The starting design is a 125-residue nanobody directed at thioredoxin from Clostridium, and the modelling cannot place it on that target with any confidence. All the structures and binding effects described here are computed predictions, and none has been measured.

Target sequence: MKRLTSIEEIKKFISTNELALIYVTSKLETCSVCHMLLPKIQEQLNKFPKLEIGTVDSSEVLEVAGEFYIFSLPLIIFYAEGKEVLREGRFIAMDNLKNTVERYYNLIYK

Starting nanobody: EVQLVESGGRLVRTGGSLRLSCAASGYTVSDYIMGWFRQAPGKEREVVAAITKLLGTPWYADSVKGRFTISRDNAKNTVYLQMNSLKPEDTAVYYCARRSYSGGRYDVPSEYAYWGQGTQVTVSS

A model of the two together, with the target as the first chain:
Amino acid sequence: MKRLTSIEEIKKFISTNELALIYVTSKLETCSVCHMLLPKIQEQLNKFPKLEIGTVDSSEVLEVAGEFYIFSLPLIIFYAEGKEVLREGRFIAMDNLKNTVERYYNLIYK
Amino acid sequence: EVQLVESGGRLVRTGGSLRLSCAASGYTVSDYIMGWFRQAPGKEREVVAAITKLLGTPWYADSVKGRFTISRDNAKNTVYLQMNSLKPEDTAVYYCARRSYSGGRYDVPSEYAYWGQGTQVTVSS
């Protein structure tokens, strides 16, 4: 996973990678579920080696909420060929995420 | 066999426009990511633009964004580069390229295996 530390870096990550997923969290104690979800995301998505996953700390990249229309944390946003495909909020539906990633992975690489 | 043939390069004055064509044979252009690269004298080959396989999303290097447009015509099996507001710094040999390996990034020359012979674009002051 790559730690993304600026809006410019996030936008280049999304635009330059064929399949990109960003995981937006906060290190603030008020985001109690943020630390528990990352291992689950890695476990569910490790079968997609060409999927690039980036992490964003909203307390470090203060503009990210405004730039990406983020209203709650944690948030996953999945991009294919630079276009937003899916976003999943605080109660992330892991099966839906995995199935959507798999669908686009197969469309691009199979 | 895969062949890529660029055409349309010529001498043009600063501020002018030019469209390059890349005619492909031996495969279908929409099955692969296609890119345009350029190489100026004494410089390394650099990415200019790419067009994605699935959605046809264009990608541009910062130096040409807003001035150049990549497109493809699947019926003619051809990829185009429309170049507007040309500058002397755009002078280079332009190459069309096909990705033979999906490595996840559009801007890495070593991930492109098939290249055309190039077409010279010269922008005069």

Residues are numbered sequentially along each chain, without an antibody numbering scheme. Every change is made in the binder, on the best design so far, called the current lead.

## Design 1: L55H and S102W

Is predicted binding lost with L55H and S102W? No, it is about the same. A CDR2 leucine becomes a more polar histidine, and a small CDR3 serine becomes a bulky tryptophan. Neither version has a reliable placement, so contacts cannot be compared. The starting design stays the current lead.

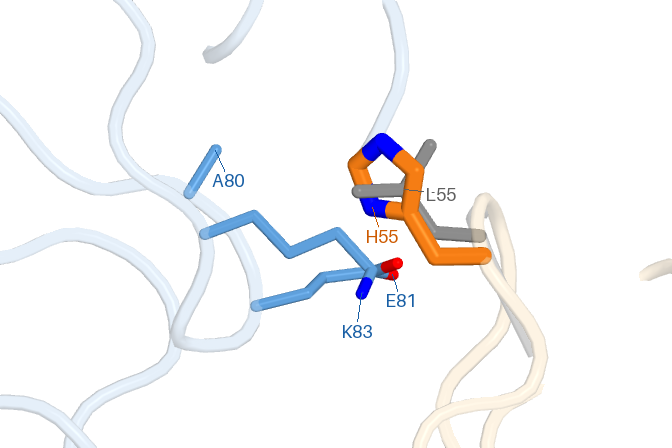
L55H is shown near target A80, E81 and K83, with the old side chain gray, the new one orange and the target's residues blue. Throughout, dashed lines are the polar contacts of just the one model drawn; the description keeps to bonds found in a majority of the models.

## Design 2: W59Y and S102N

What do W59Y and S102N do to binding? They have essentially no predicted effect. Position 59 in CDR2 stays aromatic with a smaller ring, while position 102 trades a hydroxyl for an amide. The nanobody still finds no definite seat, and neither change is kept.

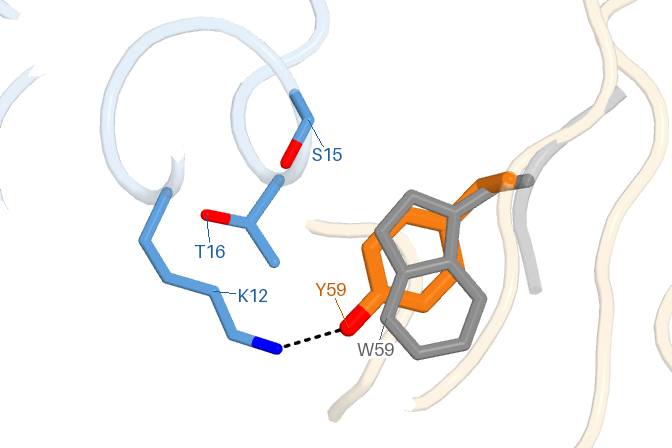
W59Y is shown with target K12, S15 and T16.

## Design 3: K53V and L54I

Are K53V and L54I an upgrade over the current lead? No, they are a predicted downgrade and are dropped. The pair removes a positive charge and puts two beta-branched residues side by side in CDR2. Either could matter, but with both placements uncertain, no contact explains the decline.

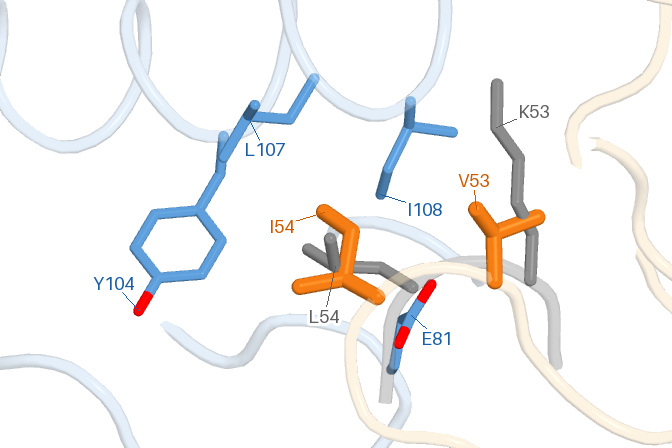
K53V and L54I are shown with target E81, Y104, L107 and I108.

## Design 4: R99L

What is the expected effect of R99L on binding? Little or none is expected. A long, positively charged CDR3 side chain gives way to a shorter hydrophobic one. The binder's position remains unresolved, and the current lead keeps its arginine.

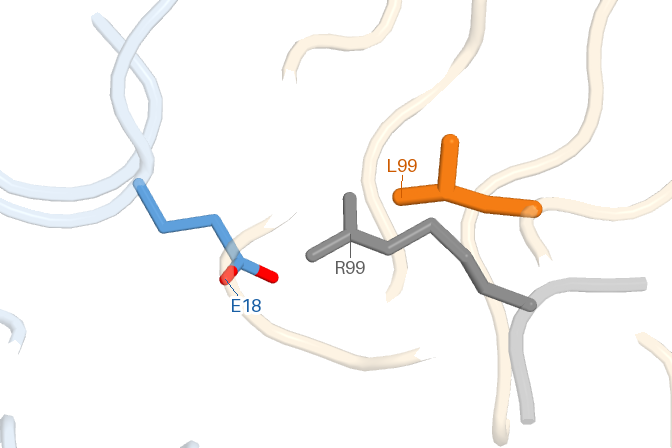
R99L is shown beside target E18.

## Design 5: Y101D and Y106H

Does binding suffer with Y101D and Y106H? No, it is predicted to hold about level. Two CDR3 tyrosines are replaced, one by a short acid and one by a smaller polar ring. No dependable arrangement on the target emerges, and both changes are set aside.

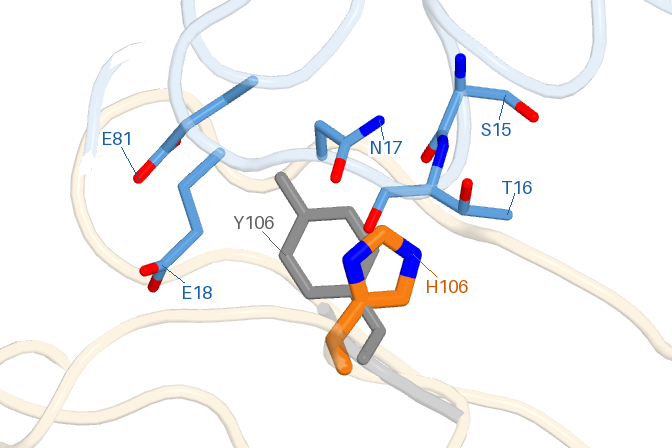
Y106H is shown with target S15, T16, N17, E18 and E81.

## Design 6: G56K and T57P

In brief, how do G56K and T57P affect binding? They impair it in the prediction and are not kept. Glycine allows unusual backbone angles, whereas proline restricts the backbone and lacks an amide hydrogen. The pair may therefore distort CDR2, although there are no trustworthy contacts to confirm this.

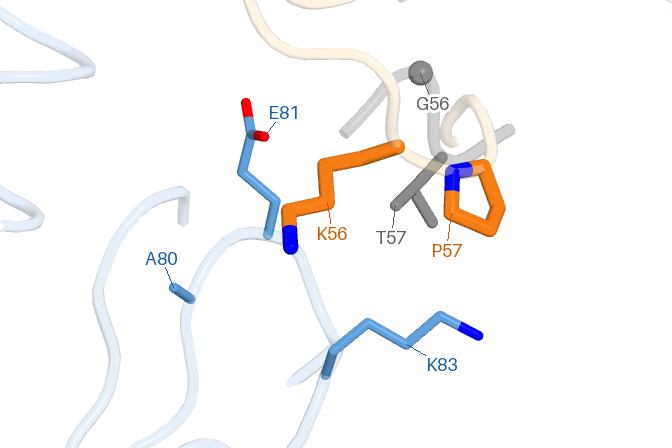
G56K and T57P are shown with target A80, E81 and K83.

## Design 7: Y101D

Is Y101D alone an upgrade for binding? No, it is a sideways move in the prediction. Exchanging this CDR3 ring for a negative charge leaves the placement as uncertain as before. The starting design remains the current lead.

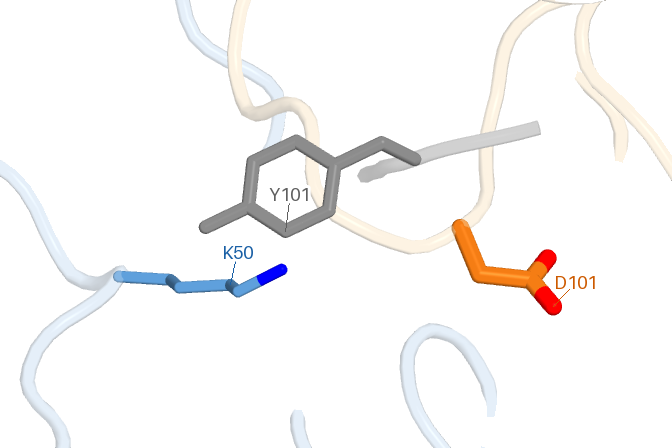
Y101D is shown beside target K50.

## Design 8: L55F and G104S

What should be expected of L55F with G104S? They are expected to enhance binding greatly, and this design becomes the current lead.

The nanobody now has a defined position. Its F55 rests against target A80, E81 and K83, where strand meets loop, and makes a backbone hydrogen bond to E81. In CDR3, S104 forms a backbone-to-backbone hydrogen bond with target E18, lies against target K50 and E52, and hydrogen bonds to E52. Both loops thus have a foothold, but since the changes arrive together, neither can take the credit alone.

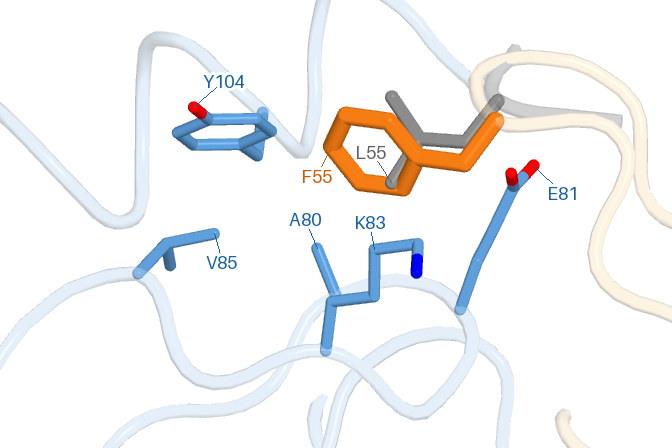
L55F is shown with target A80, E81, K83, V85 and Y104.

## Design 9: T52N and S104Y

Is binding lost with T52N and S104Y? No, it is predicted to be preserved, and the current lead stands.

Binder N52 still touches target E81 but lacks threonine's hydrogen bond to it. The binder's new tyrosine lies against target K50 and Y109, giving up serine's bonds to target E18 and E52. Elsewhere, binder T57 gains contact with target E81 and binder S102 bonds to target K50, while binder W59 and Y101 lose some packing. These gains and losses may roughly cancel.

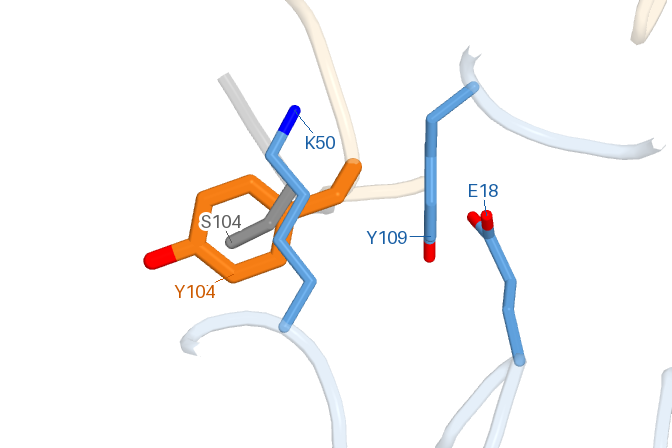
S104Y is shown with target E18, K50 and Y109, with the old binder laid onto the new pose.

## Design 10: R105Q

What does R105Q do to binding? It has no appreciable predicted effect and is not kept. Binder R105 sits near target K12, another positive charge. Glutamine removes that pairing but only grazes target T16 and N17, which suggests that the repulsion costs little and the replacement adds little.

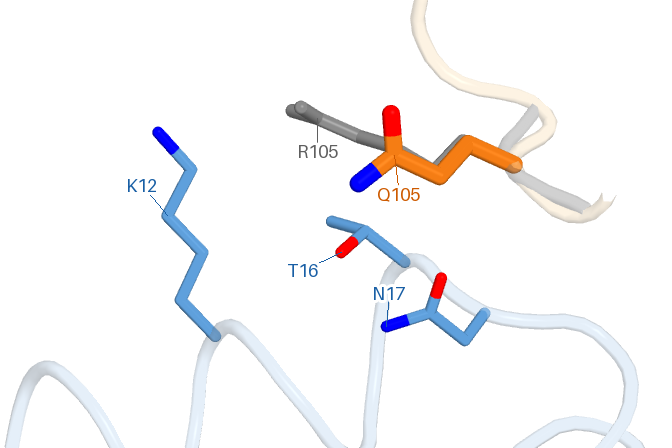
R105Q is shown with target K12, T16 and N17.

## Design 11: F55L and R105K

Do F55L and R105K improve on the current lead? No, they are a large downgrade in predicted binding and are discarded.

Leucine keeps the backbone bond to target E81 but no longer reaches target A80. Lysine looks well placed, with a hydrogen bond to target N17 and a salt bridge to target E52. However, binder K53 loses its bond to the backbone of target L107, and binder Y101 comes away from target E18 and Y109. The cost may lie in this wider loosening, which cannot be assigned to either change alone.

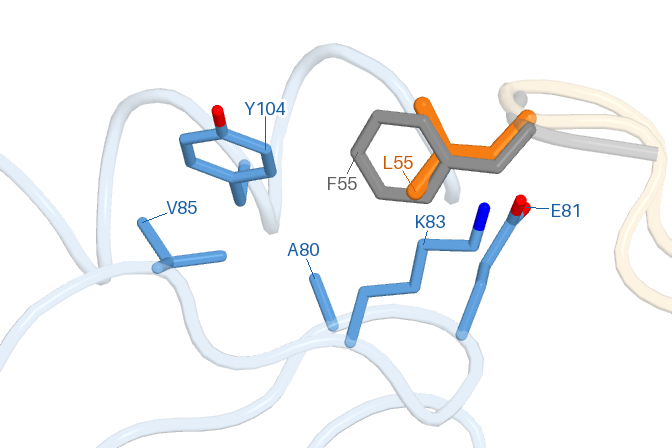
F55L is shown with target A80, E81, K83, V85 and Y104.

## Design 12: S104G and Y106I

What is the expected effect of S104G with Y106I? A large gain in binding is expected. This becomes the current lead, carrying F55, I106 and the original glycine at 104.

Glycine gives up serine's contacts with target K50 and E52 but retains the backbone bond to target E18. Isoleucine likewise keeps tyrosine's backbone bond and packing with target T16, while shedding contacts with target S15 and E18. Binder Y101 trades target E18 for I108, and binder F55 loses its packing against target E81. Smaller side chains may let CDR3 settle more comfortably on its backbone bonds, though the contacts alone do not explain so large a gain.

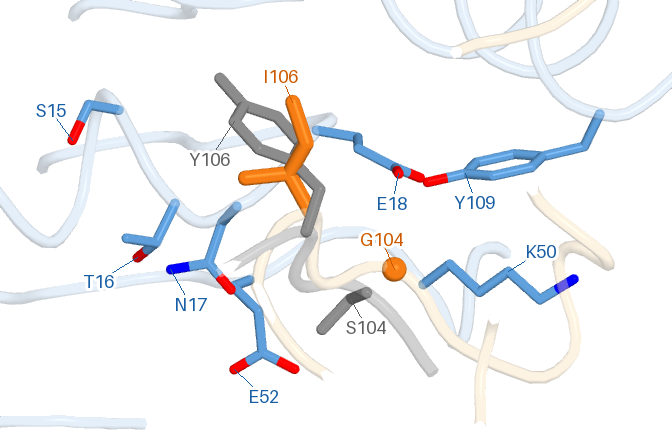
S104G and Y106I are shown with target S15, T16, N17, E18, K50, E52 and Y109.

## Design 13: I33T

Does binding decline with I33T? No, it is predicted to improve, and the change joins the current lead.

In CDR1, I33 presses against target E18, whereas threonine only brushes target E18 and E81. Binder W59 gains a hydrogen bond to target S15 and binder Y101 regains target E18, although framework D62 comes near the similarly charged target E8. A smaller, polar residue plausibly suits the two neighbouring glutamates better and leaves room for the other loops to adjust.

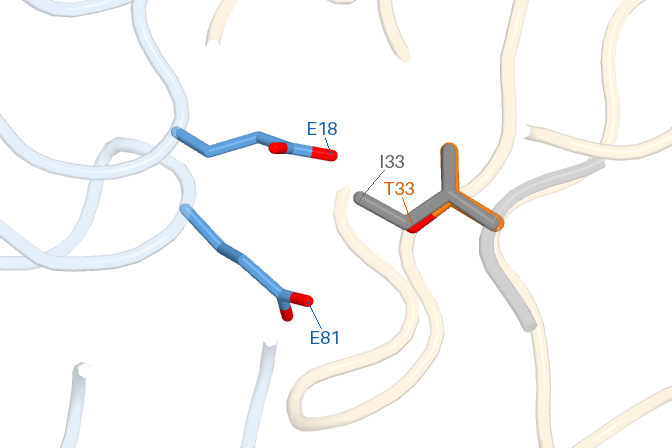
I33T is shown with target E18 and E81.

## Design 14: F55L

How does F55L on its own affect binding? It makes no real predicted difference, and the current lead keeps F55.

The phenylalanine covers target A80, K83, V85 and Y104. Leucine touches only target E81 and K83, but the backbone bond to E81 survives, and binder T57 picks up contact with K83. The ring appears dispensable in this background, a reason not to blame F55L alone for design 11.

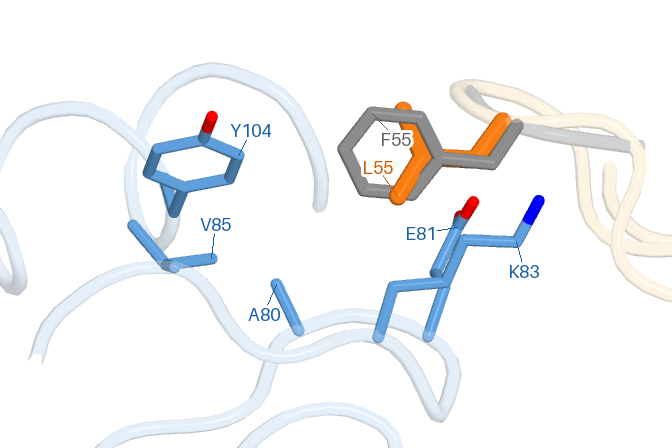
F55L is shown among target A80, E81, K83, V85 and Y104.

## Design 15: R99I

Is R99I a step up from the current lead? No, predicted binding moves sideways, and the change is not kept. Binder R99 forms a salt bridge with target E18, which isoleucine hardly reaches. The bridge seems to add little overall, perhaps because both charges must shed water to pair.

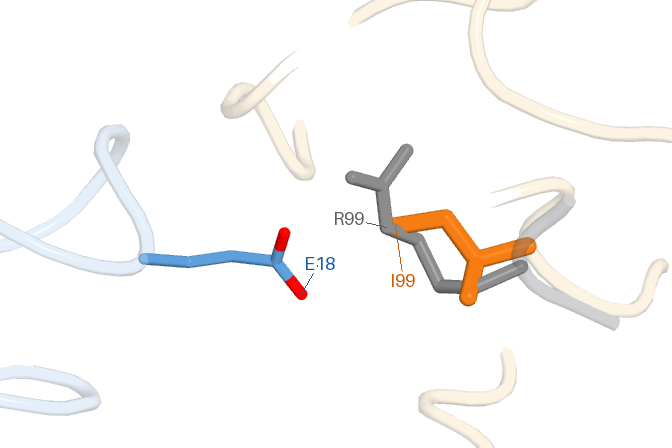
R99I is shown beside target E18.

## Design 16: I106F and D107N

What are I106F and D107N expected to do? They are expected to diminish binding, so both are dropped.

Phenylalanine spreads across target S15, T16 and E18 but loses isoleucine's backbone bond to T16. Binder N107 touches target T16 just as aspartate does. Binder W59 also loses its bond to target S15, while binder D62 moves away from target E8. The larger ring may displace useful hydrogen bonds, though the lost charge at 107 could contribute too.

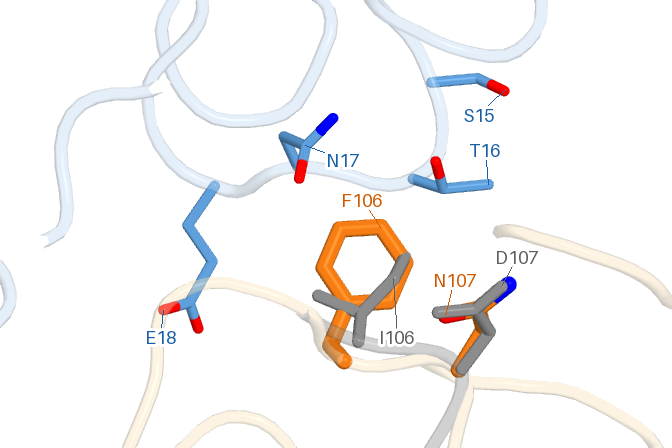
I106F and D107N are shown with target S15, T16, N17 and E18.

## Design 17: K53T and G103D

Is binding lost with K53T and G103D? Yes, predicted binding declines sharply, and the current lead is unchanged.

Binder K53 hydrogen bonds to the backbone of target L107 and I108 and leans on I108. These lie near the end of a helix, where exposed carbonyls generally welcome a positive charge. The shorter threonine keeps only the backbone bond to target E81. Meanwhile, binder G103, which just skims the surface, becomes an acid close to target E52. Lost anchoring and new repulsion are both plausible causes, and added contact between binder T57 and target E81 does not compensate.

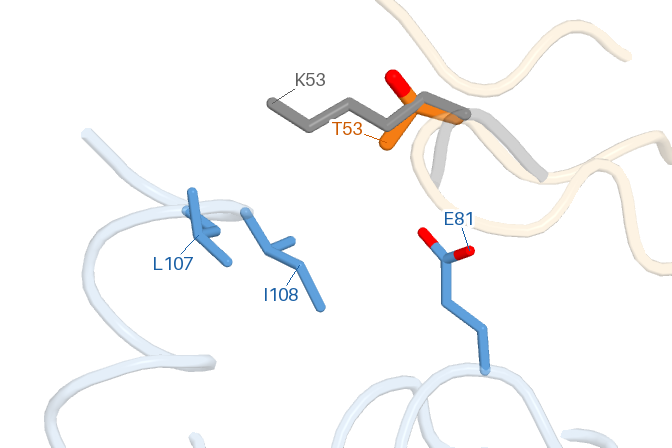
K53T is shown with target E81, L107 and I108.

## Design 18: L54V and F55L

Briefly, what do L54V and F55L mean for binding? They leave it about the same in the prediction and are not adopted.

Valine loses target Y104 but still meets target E81, L107 and I108. Leucine at 55 gives up target A80 and V85 while touching E81, K83 and Y104. Both backbone bonds to target E81 persist, and binder T57 adds packing against target E81 and K83, which may be why smaller hydrophobic residues suffice.

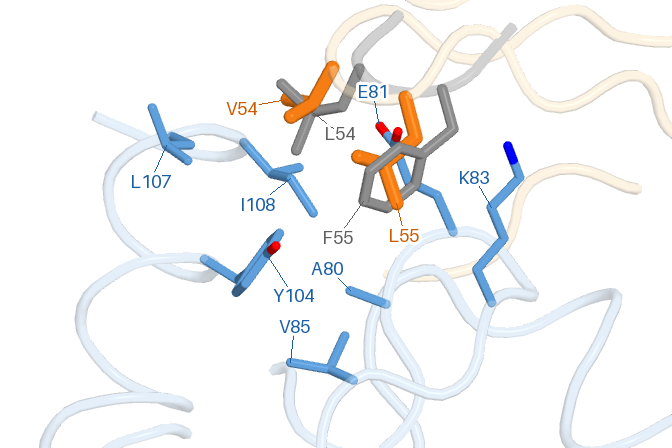
L54V and F55L are shown with target A80, E81, K83, V85, Y104, L107 and I108.

## Design 19: R105F

Is R105F an upgrade for binding? No, it is a predicted downgrade, and arginine stays. In the current lead, R105 lies against target T16. Phenylalanine instead meets target N17 and E52, polar partners that probably suit a hydrophobic ring poorly. Separating binder D62 from target E8 does not make up the difference.

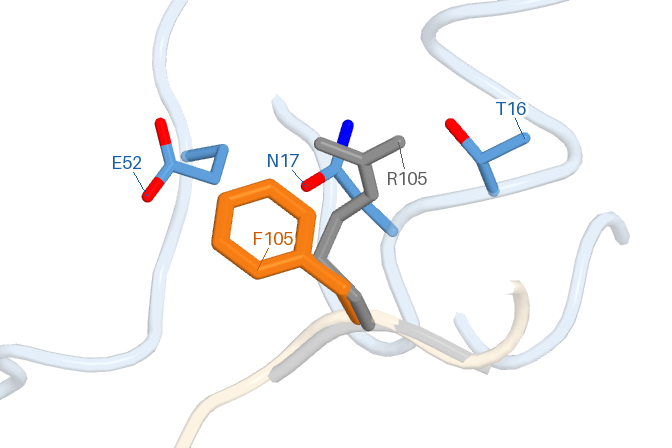
R105F is shown with target T16, N17 and E52.

## The best design and what the target favors

Design 13 is the best overall. It differs from the start by I33T, L55F and Y106I, with far better predicted binding and a confidently modelled interface.

Final nanobody: EVQLVESGGRLVRTGGSLRLSCAASGYTVSDYTMGWFRQAPGKEREVVAAITKLFGTPWYADSVKGRFTISRDNAKNTVYLQMNSLKPEDTAVYYCARRSYSGGRIDVPSEYAYWGQGTQVTVSS

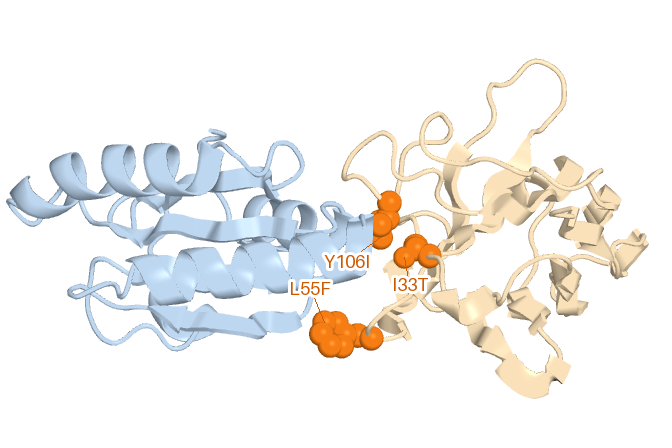
The whole final complex is shown with the target pale blue, the binder pale orange and the side chains that differ from the start as orange spheres.

The predictions favor a binder that holds this thioredoxin with two loops. In CDR2, positions 52 to 55 and 57 surround target E81 with hydrogen bonds, most involving backbone. Lysine is favored at 53, where it reaches the helix end at target L107 and I108. Positions 54 and 55 suit hydrophobic side chains, with leucine and phenylalanine in the best design and valine and leucine tolerated there. Binder W59 adds contact with target S15 and T16, and in CDR1 the small, polar threonine is preferred to isoleucine at 33.

In CDR3, the predictions favor backbone bonds to target E18 and T16, best supplied by glycine at 104 together with isoleucine at 106, while binder Y101 rests on target E18, I108 and Y109. Position 105 accepts a flexible polar residue such as arginine or glutamine, and the salt bridge from 99 appears optional.

The predictions disfavor phenylalanine at 105. They also weigh against five pairs whose members share the suspicion: K53V with L54I, G56K with T57P, I106F with D107N and, most strongly, F55L with R105K and K53T with G103D.